# Shaping a nanobody against an Onchocerca Suf domain

A histidine projects from one helix of the Onchocerca Suf domain-containing protein, flanked by glutamine, arginine and methionine, with a leucine- and alanine-bearing helix nearby. This surface is the site for a 113-residue nanobody. Structures and outcomes alike are computed, not measured, with each effect drawn from a comparison of predicted interfaces.

Target sequence: MEFVTQAFELMIMEFGSKTHECWIDYANFMLKYEPLTLQTIHRRAMACLTSNEIESFLVAYNSLLQNAASNYSGFDSDIGKDVEDLSDDDDENNSETEKFT

Starting nanobody: QVQLVESGGGLVQPGRSLRLSCAASGYVIMFFDSAWYRQAPGKQRELVASIEPDGSTNYADSVKGRFTISRDNGKNTVYLQMNSLKPEDTAVYYCNVLDPYYWGQGTQVTVSS

The two are predicted to dock like this:
């Protein structure tokens, strides 16, 4: 988590108030690496982005989460109940993520 | 956008049960903390129960053992099962996600003989 997240944090320091896409890139990474931090990213983006970027962020972030819910089956208990959405993609992902859907 | 709709409140006698539901739209609850708060007349809103994405739960001391928060990610809905209700549980119950950002409009629960 440390080395790659430090790179994202530098990007956020430079662009985090002006560009919602940097938050979306960060969220996409953390979705694969540590998805429990997604709500922190959401809160930080909402606090940091200028008002003209917030609607674009919300649209993009919600799309990211909906795609992730279709593909993600990582929580075991009853959190996700129906993994029969049939997205066959398992998470393994550790590292690369380049293509996706 | 994000919308939370509570349901399941009502008037019941002490000792009975109710199940509250909070249906969410415009976001996906499985990645966020969800919580139930309540506010009785003349009192401050207080946390009743919360559930984290990993399933960890937390409860106010006054409801431990009687209330259970749970979540159904397939229905994008959070629940509060309230058993052994007491008159002091009378309040408006609010669903919340991403405190302080998203709140439902509240559902009344009244426990009275």
């Amino acid at each position: 988590m440390e080395f790659v997240t430090q790179a994202f944090e530098l990007m956020i320091m430079e662009f985090g108030s002006k560009t919602h896409e940097c938050w979306i890139d960060y969220a996409n990474f953390m979705l694969k690496y540590e998805p429990l931090t997604l709500q922190t990213i959401h809160r930080r983006a909402m606090a940091c982005l200028t008002s003209n970027e917030i609607e674009s962020f919300l649209v993009a972030y919600n799309s990211l989460l909906q795609n992730a819910a279709s593909n993600y089956s990582g929580f075991d208990s009853d959190i996700g109940k129906d993994v029969e959405d049939l997205s066959d993609d398992d998470d393994e992902n550790n590292s690369e993520t380049e293509k996706f859907t | 956008q994000v919308q939370l709709v509570e349901s399941g409140g009502g008037l019941v006698q002490p000792g009975r049960s109710l199940r509250l539901s909070c249906a969410a739209s415009g976001y996906v609850i499985m990645f966020f903390d969800s919580a139930w708060y309540r506010q009785a007349p003349g009192k401050q809103r207080e946390l009743v129960a919360s559930i984290e994405p990993d399933g960890s739960t937390n409860y106010a001391d006054s409801v431990k053992g009687r209330f259970t928060i749970s979540r159904d990610n397939g229905k994008n809905t959070v629940y509060l099962q309230m058993n052994s209700l007491k008159p002091e549980d009378t309040a408006v119950y609010y669903c919340n996600v991403l405190d302080p950002y998203y709140w439902g409009q509240g559902t009344q629960v009244t426990v009275s003989s």

Numbering is sequential along each chain. Substitutions are always in the nanobody, and each candidate is compared with the working design, the best so far.

## Y101→F

Y101, in CDR3, only grazes target R43. Removing its hydroxyl is predicted to be neutral. The pose shifts and F101 lies against target M46, but the working design stays unchanged.

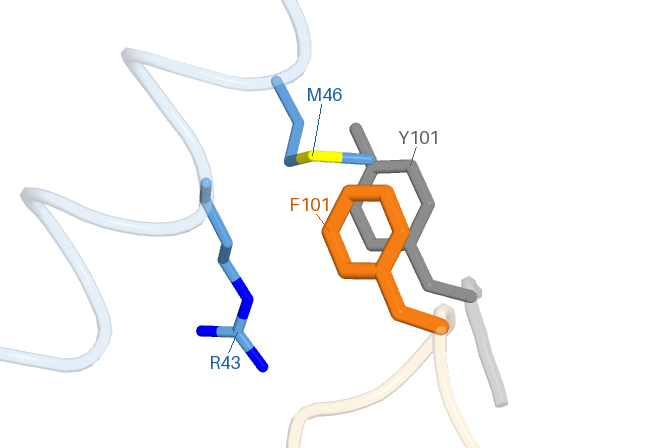
Y101→F beside target R43 and M46, with the old side chain gray, the new one orange and target residues blue. The close-ups each come from a single predicted structure, whose polar contacts are dashed; only those that persist from model to model count as bonds in the text.

## P53→V/L98→G

P53, in CDR2, brushes target L36 and Q39, while L98, in CDR3, rests on target Q39, H42 and R43. The pair is expected to hurt and is dropped. No reliable pose emerges. Losing leucine's bulk may leave a gap, although valine could also contribute.

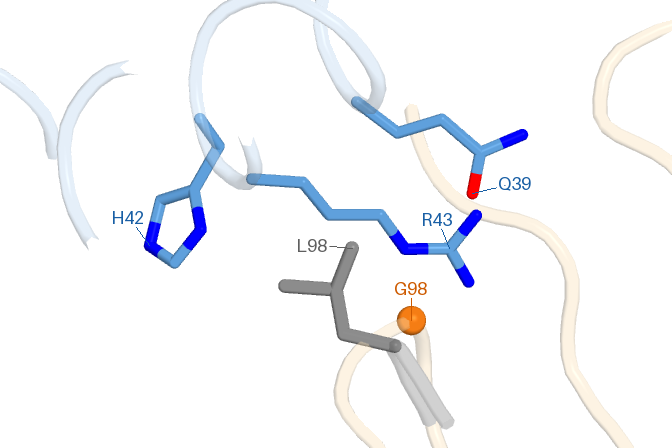
L98→G, overlaid on the earlier pose, with target Q39, H42 and R43.

## G55→M

G55, in CDR2, has no consistent contact with the target. With methionine, predicted affinity rises, and this becomes the working design. M55 makes no lasting contact either, but the pose shifts: nanobody Y27 gains a hydrogen bond to target H42, and nanobody F31 meets target A69. The benefit appears indirect, perhaps through altered loop shape.

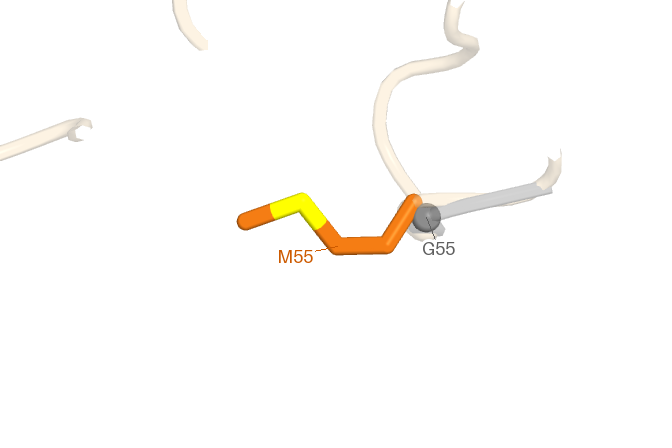
G55→M in the new pose, with no target residue near enough to draw.

## D33→L/L98→G

D33, in CDR1, lies against target Q39 and hydrogen-bonds to it, including through the backbone; L98 covers target Q39, H42 and R43. This candidate is predicted to bind far worse and is discarded. Its placement is uncertain. It removes both a polar side chain and hydrophobic bulk beside Q39, and their effects cannot be separated.

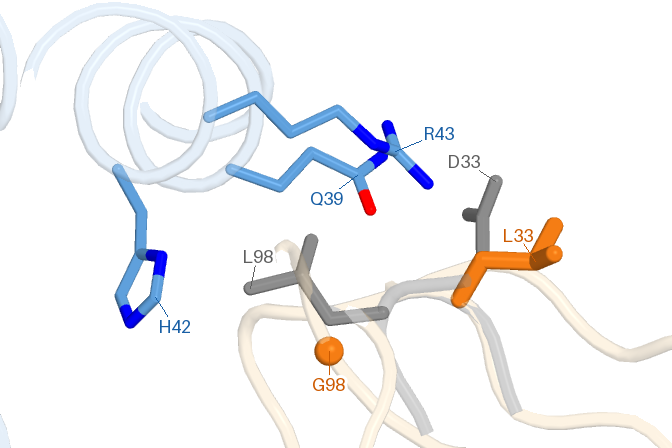
D33→L/L98→G, overlaid on the earlier pose, with target Q39, H42 and R43.

## L98→G/Y101→W

L98 touches target Q39, H42 and R43, and Y101 now rests on target R43 and M46. Predicted affinity falls sharply, so neither substitution is kept. No dependable pose is found. A cavity at 98, an oversized ring at 101, or both could be responsible.

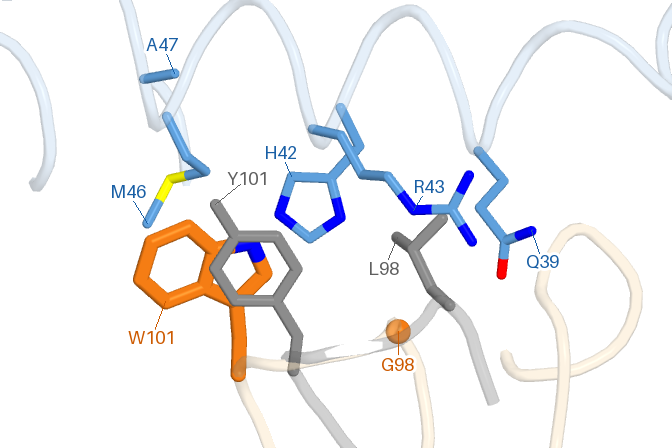
L98→G/Y101→W with target Q39, H42, R43, M46 and A47.

## Y101→F

This substitution is now tested with M55 present, where Y101 contacts target R43 and M46. It is expected to make little difference and is not adopted. F101 keeps both contacts, though the pose moves and nanobody F32 leaves target H42. The hydroxyl at 101 seems dispensable.

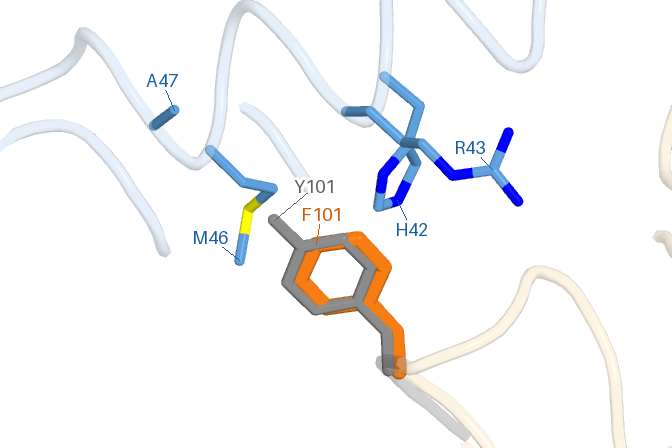
Y101→F with target H42, R43, M46 and A47.

## P53→I

P53 sits against target L36. Isoleucine is predicted to diminish binding, so proline stays. I53 still touches L36, but in the shifted pose nanobody G26 and Y27 lose their hydrogen bonds to target N62 and H42. Nanobody V28 also trades target Q66 for A69. Proline's rigidity may help set the whole nanobody's orientation.

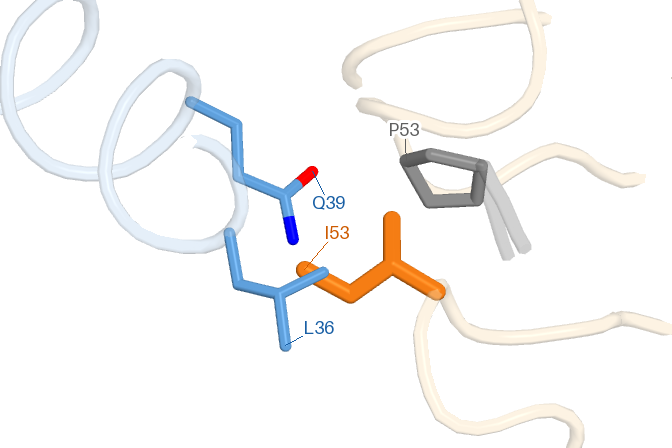
P53→I with target L36 and Q39.

## F32→R

F32, in CDR1, nestles among target Q39, H42, Y61 and L65. Arginine is predicted to be strongly deleterious and is rejected. The complex has no trustworthy pose. A positive charge is probably costly in this partly hydrophobic recess, close to target R43.

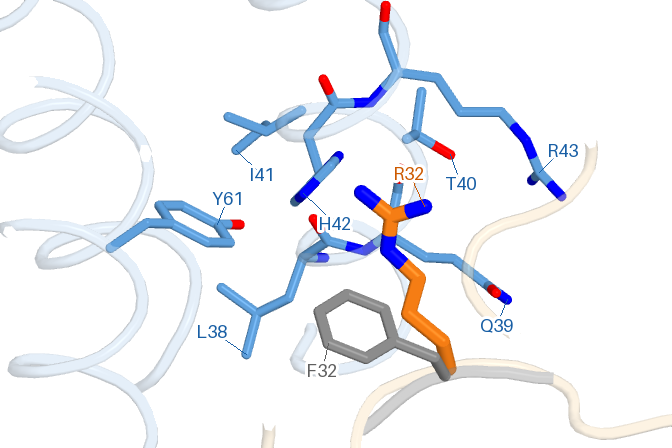
F32→R, overlaid on the earlier pose, with target residues including Q39, H42, R43 and Y61.

## V28→K/D99→W

V28, in CDR1, touches target Q66, and the backbone of D99, in CDR3, hydrogen-bonds to target R43. Together the substitutions are expected to hurt greatly and are set aside. No clear pose remains. Adding lysine and removing aspartate makes the nanobody more positive, which may suit the arginine-bearing site poorly, but tryptophan's bulk is another possible cause.

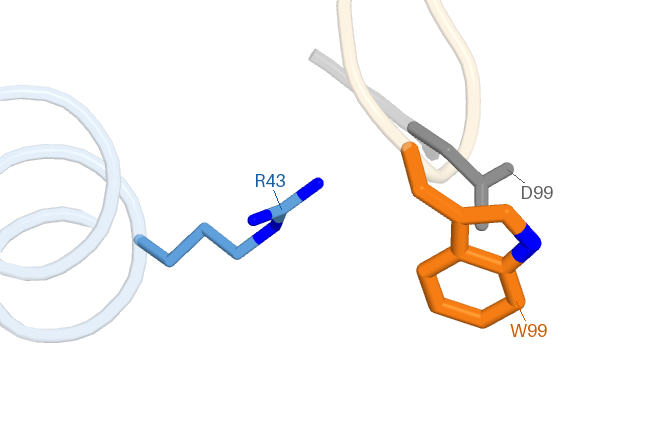
D99→W, overlaid on the earlier pose, with target R43.

## G26→Y

G26, in CDR1, forms a backbone hydrogen bond to target N62. With tyrosine, predicted affinity falls, and glycine is retained. Y26 leans on N62 without that bond, and nanobody Y27 loses its bond to target H42. The large ring seems to displace the loop, whose new contacts with target A69 and L31 evidently do not compensate.

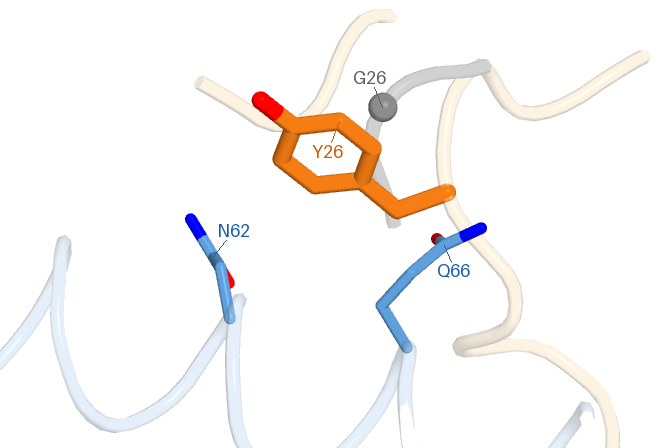
G26→Y in the new pose, with target N62 and Q66.

## F32→V

F32 contacts target Q39, H42, Y61 and L65. Valine is predicted to be neutral, leaving the working design as it is. V32 reaches only Q39. As the pose adjusts, nanobody F31 gains target L31, while nanobody Y102 loses target H42. Set beside arginine, this suggests that nonpolar character matters more than size here.

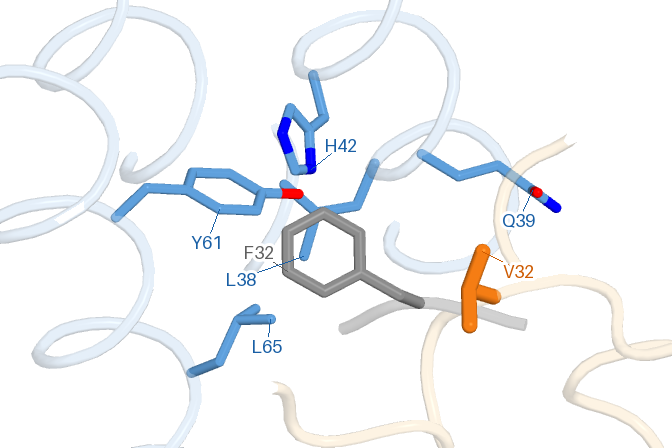
F32→V with target L38, Q39, H42, Y61 and L65.

## Y27→F

Y27, in CDR1, hydrogen-bonds to target H42 and lies along target N62 and L65. The candidate is predicted to bind worse and is not kept. F27 merely skims target N62 and Q66 in a shifted pose. The hydroxyl, the only group removed, probably anchors the ring by bonding to the histidine.

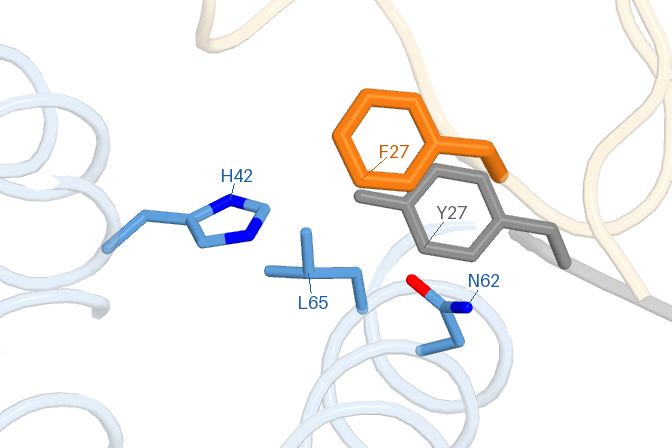
Y27→F with target H42, N62 and L65.

## G26→D/D54→T

G26 bonds through its backbone to target N62, while D54, in CDR2, has no stable target contact. The pair is predicted to boost binding, and both join the working design. The pose shifts, with D26 preserving the backbone bond and T54 meeting target L36. Threonine's methyl group plausibly suits leucine better than a carboxylate does, but neither substitution is tested alone.

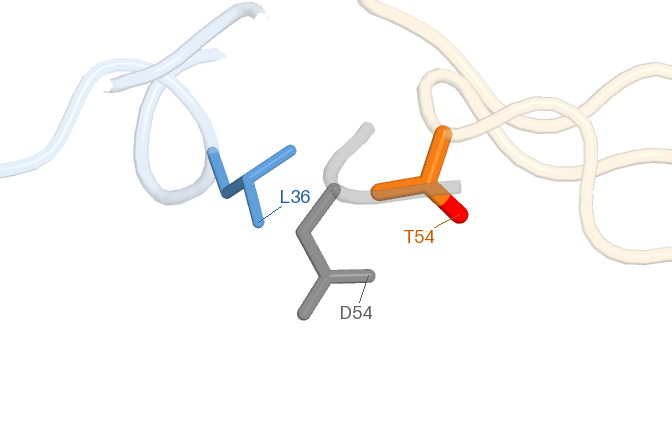
D54→T with target L36.

## M55→G/L98→G

M55 has no persistent target contact, whereas L98 spans target Q39, H42 and R43. This combination is predicted to be highly deleterious, so both residues stay. G55 just reaches target I79, G98 only grazes target Q39, and nanobody Y27 loses target L58 as the pose moves. Undoing the earlier methionine gain and stripping away leucine's packing may both contribute.

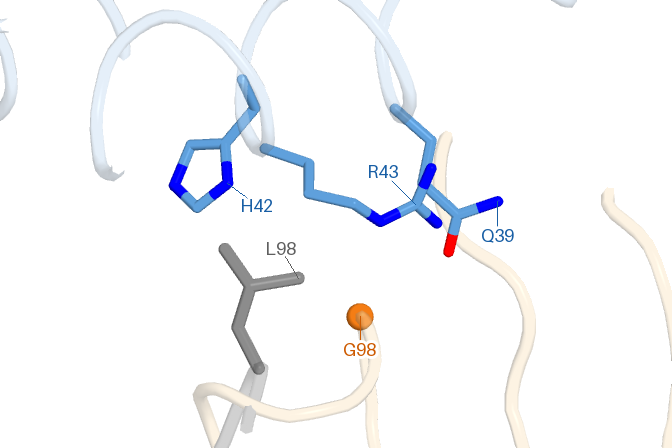
L98→G with target Q39, H42 and R43.

## V28→L/F31→T

V28 touches target L65 and Q66 and bonds through its backbone to target N62. F31, also in CDR1, lies among target L38, L65, A68, A69 and I79. Predicted affinity falls steeply, and the pair is discarded. The nanobody cannot be placed with confidence. Small, polar threonine likely fills the hydrophobic patch poorly, though L28 might also crowd the loop.

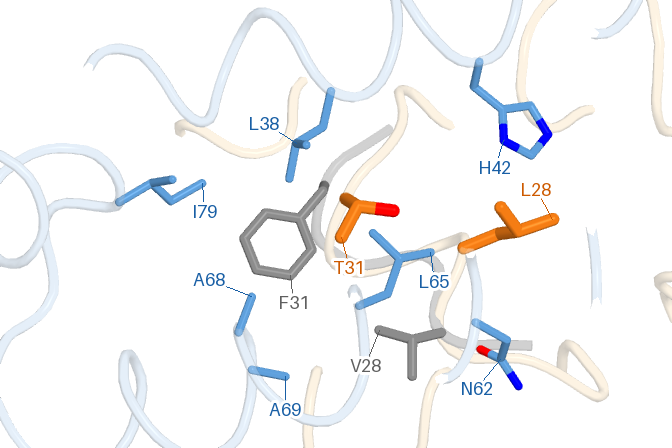
V28→L/F31→T, overlaid on the earlier pose, with target residues including L38, N62, L65, A68 and A69.

## Y102→F

Y102, in CDR3, rests on target H42 and hydrogen-bonds to it. Phenylalanine is expected to help and enters the working design. In the adjusted pose, F102 gives up the bond but stays on H42 and adds target M46. The less polar ring may settle more readily against methionine, while nanobody Y27 still supplies the histidine with a bonding partner.

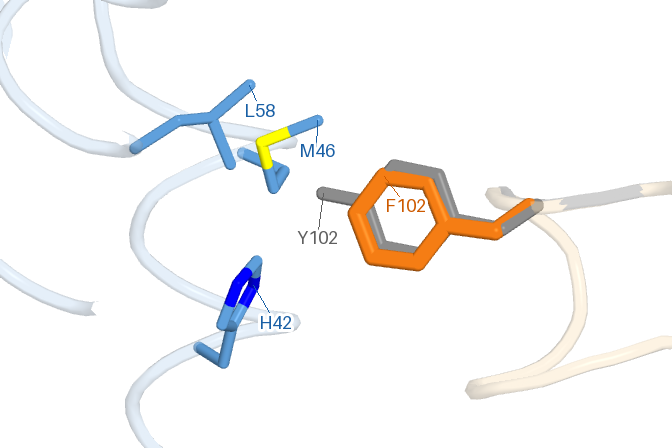
Y102→F in the new pose, with target H42, M46 and L58.

## L98→Y

L98 fits against target Q39, H42 and R43. Tyrosine is predicted to diminish binding severely, so leucine remains. No convincing pose is obtained. This lone substitution suggests that the space cannot accommodate a long, rigid ring with a polar tip.

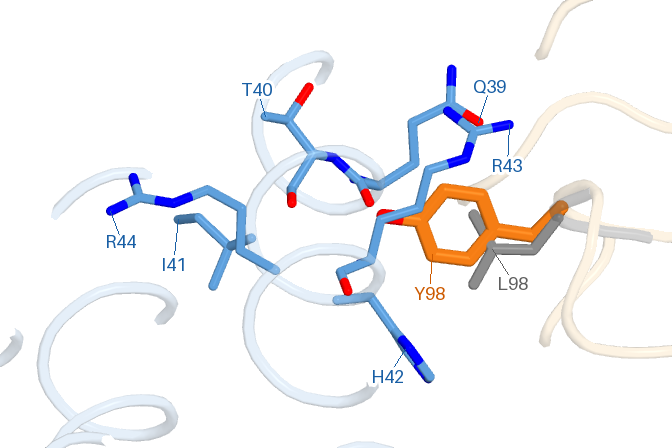
L98→Y, overlaid on the earlier pose, with target residues including Q39, H42 and R43.

## The resulting design

The best design carries G26→D/D54→T/G55→M/Y102→F. It is predicted to bind far better than the starting nanobody, with moderate confidence in the modelled interface.

Final nanobody: QVQLVESGGGLVQPGRSLRLSCAASDYVIMFFDSAWYRQAPGKQRELVASIEPTMSTNYADSVKGRFTISRDNGKNTVYLQMNSLKPEDTAVYYCNVLDPYFWGQGTQVTVSS

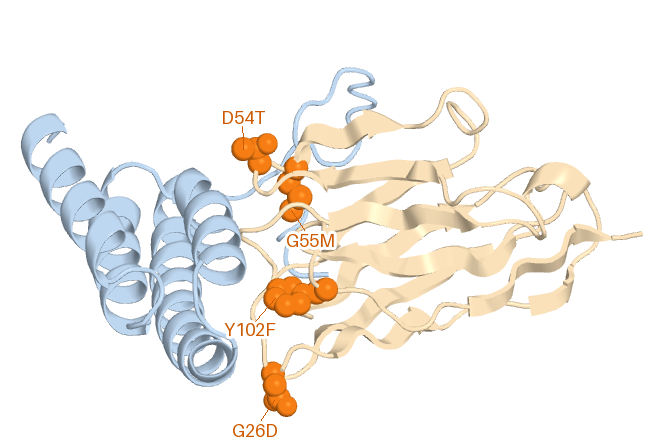
The final complex, with the target pale blue, the nanobody pale orange and substituted side chains as orange spheres.

## What this target wants from a binder

The predictions favor surrounding target H42 with one hydrogen-bonding tyrosine, at nanobody position 27, and nonpolar side chains: leucine at 98, phenylalanine at 102, and phenylalanine or valine at 32. Either tyrosine or phenylalanine at 101 can cover target R43 and M46.

Nanobody M30 and F31 cover the hydrophobic surface around target A69. Nanobody D33 bonds to target Q39, while the backbone at 26 and 28 holds target N62 and that at 99 holds target R43. These contacts look worth preserving, although most are not tested individually. In CDR2, the predictions favor P53 and T54 beside target L36, the latter assessed only together with D26, and M55 for an apparently indirect benefit.

They disfavor arginine at 32, tyrosine at 26 or 98, isoleucine at 53 and loss of the hydroxyl at 27. Glycine at 98 also looks best avoided, since every combination containing it is predicted to bind worse.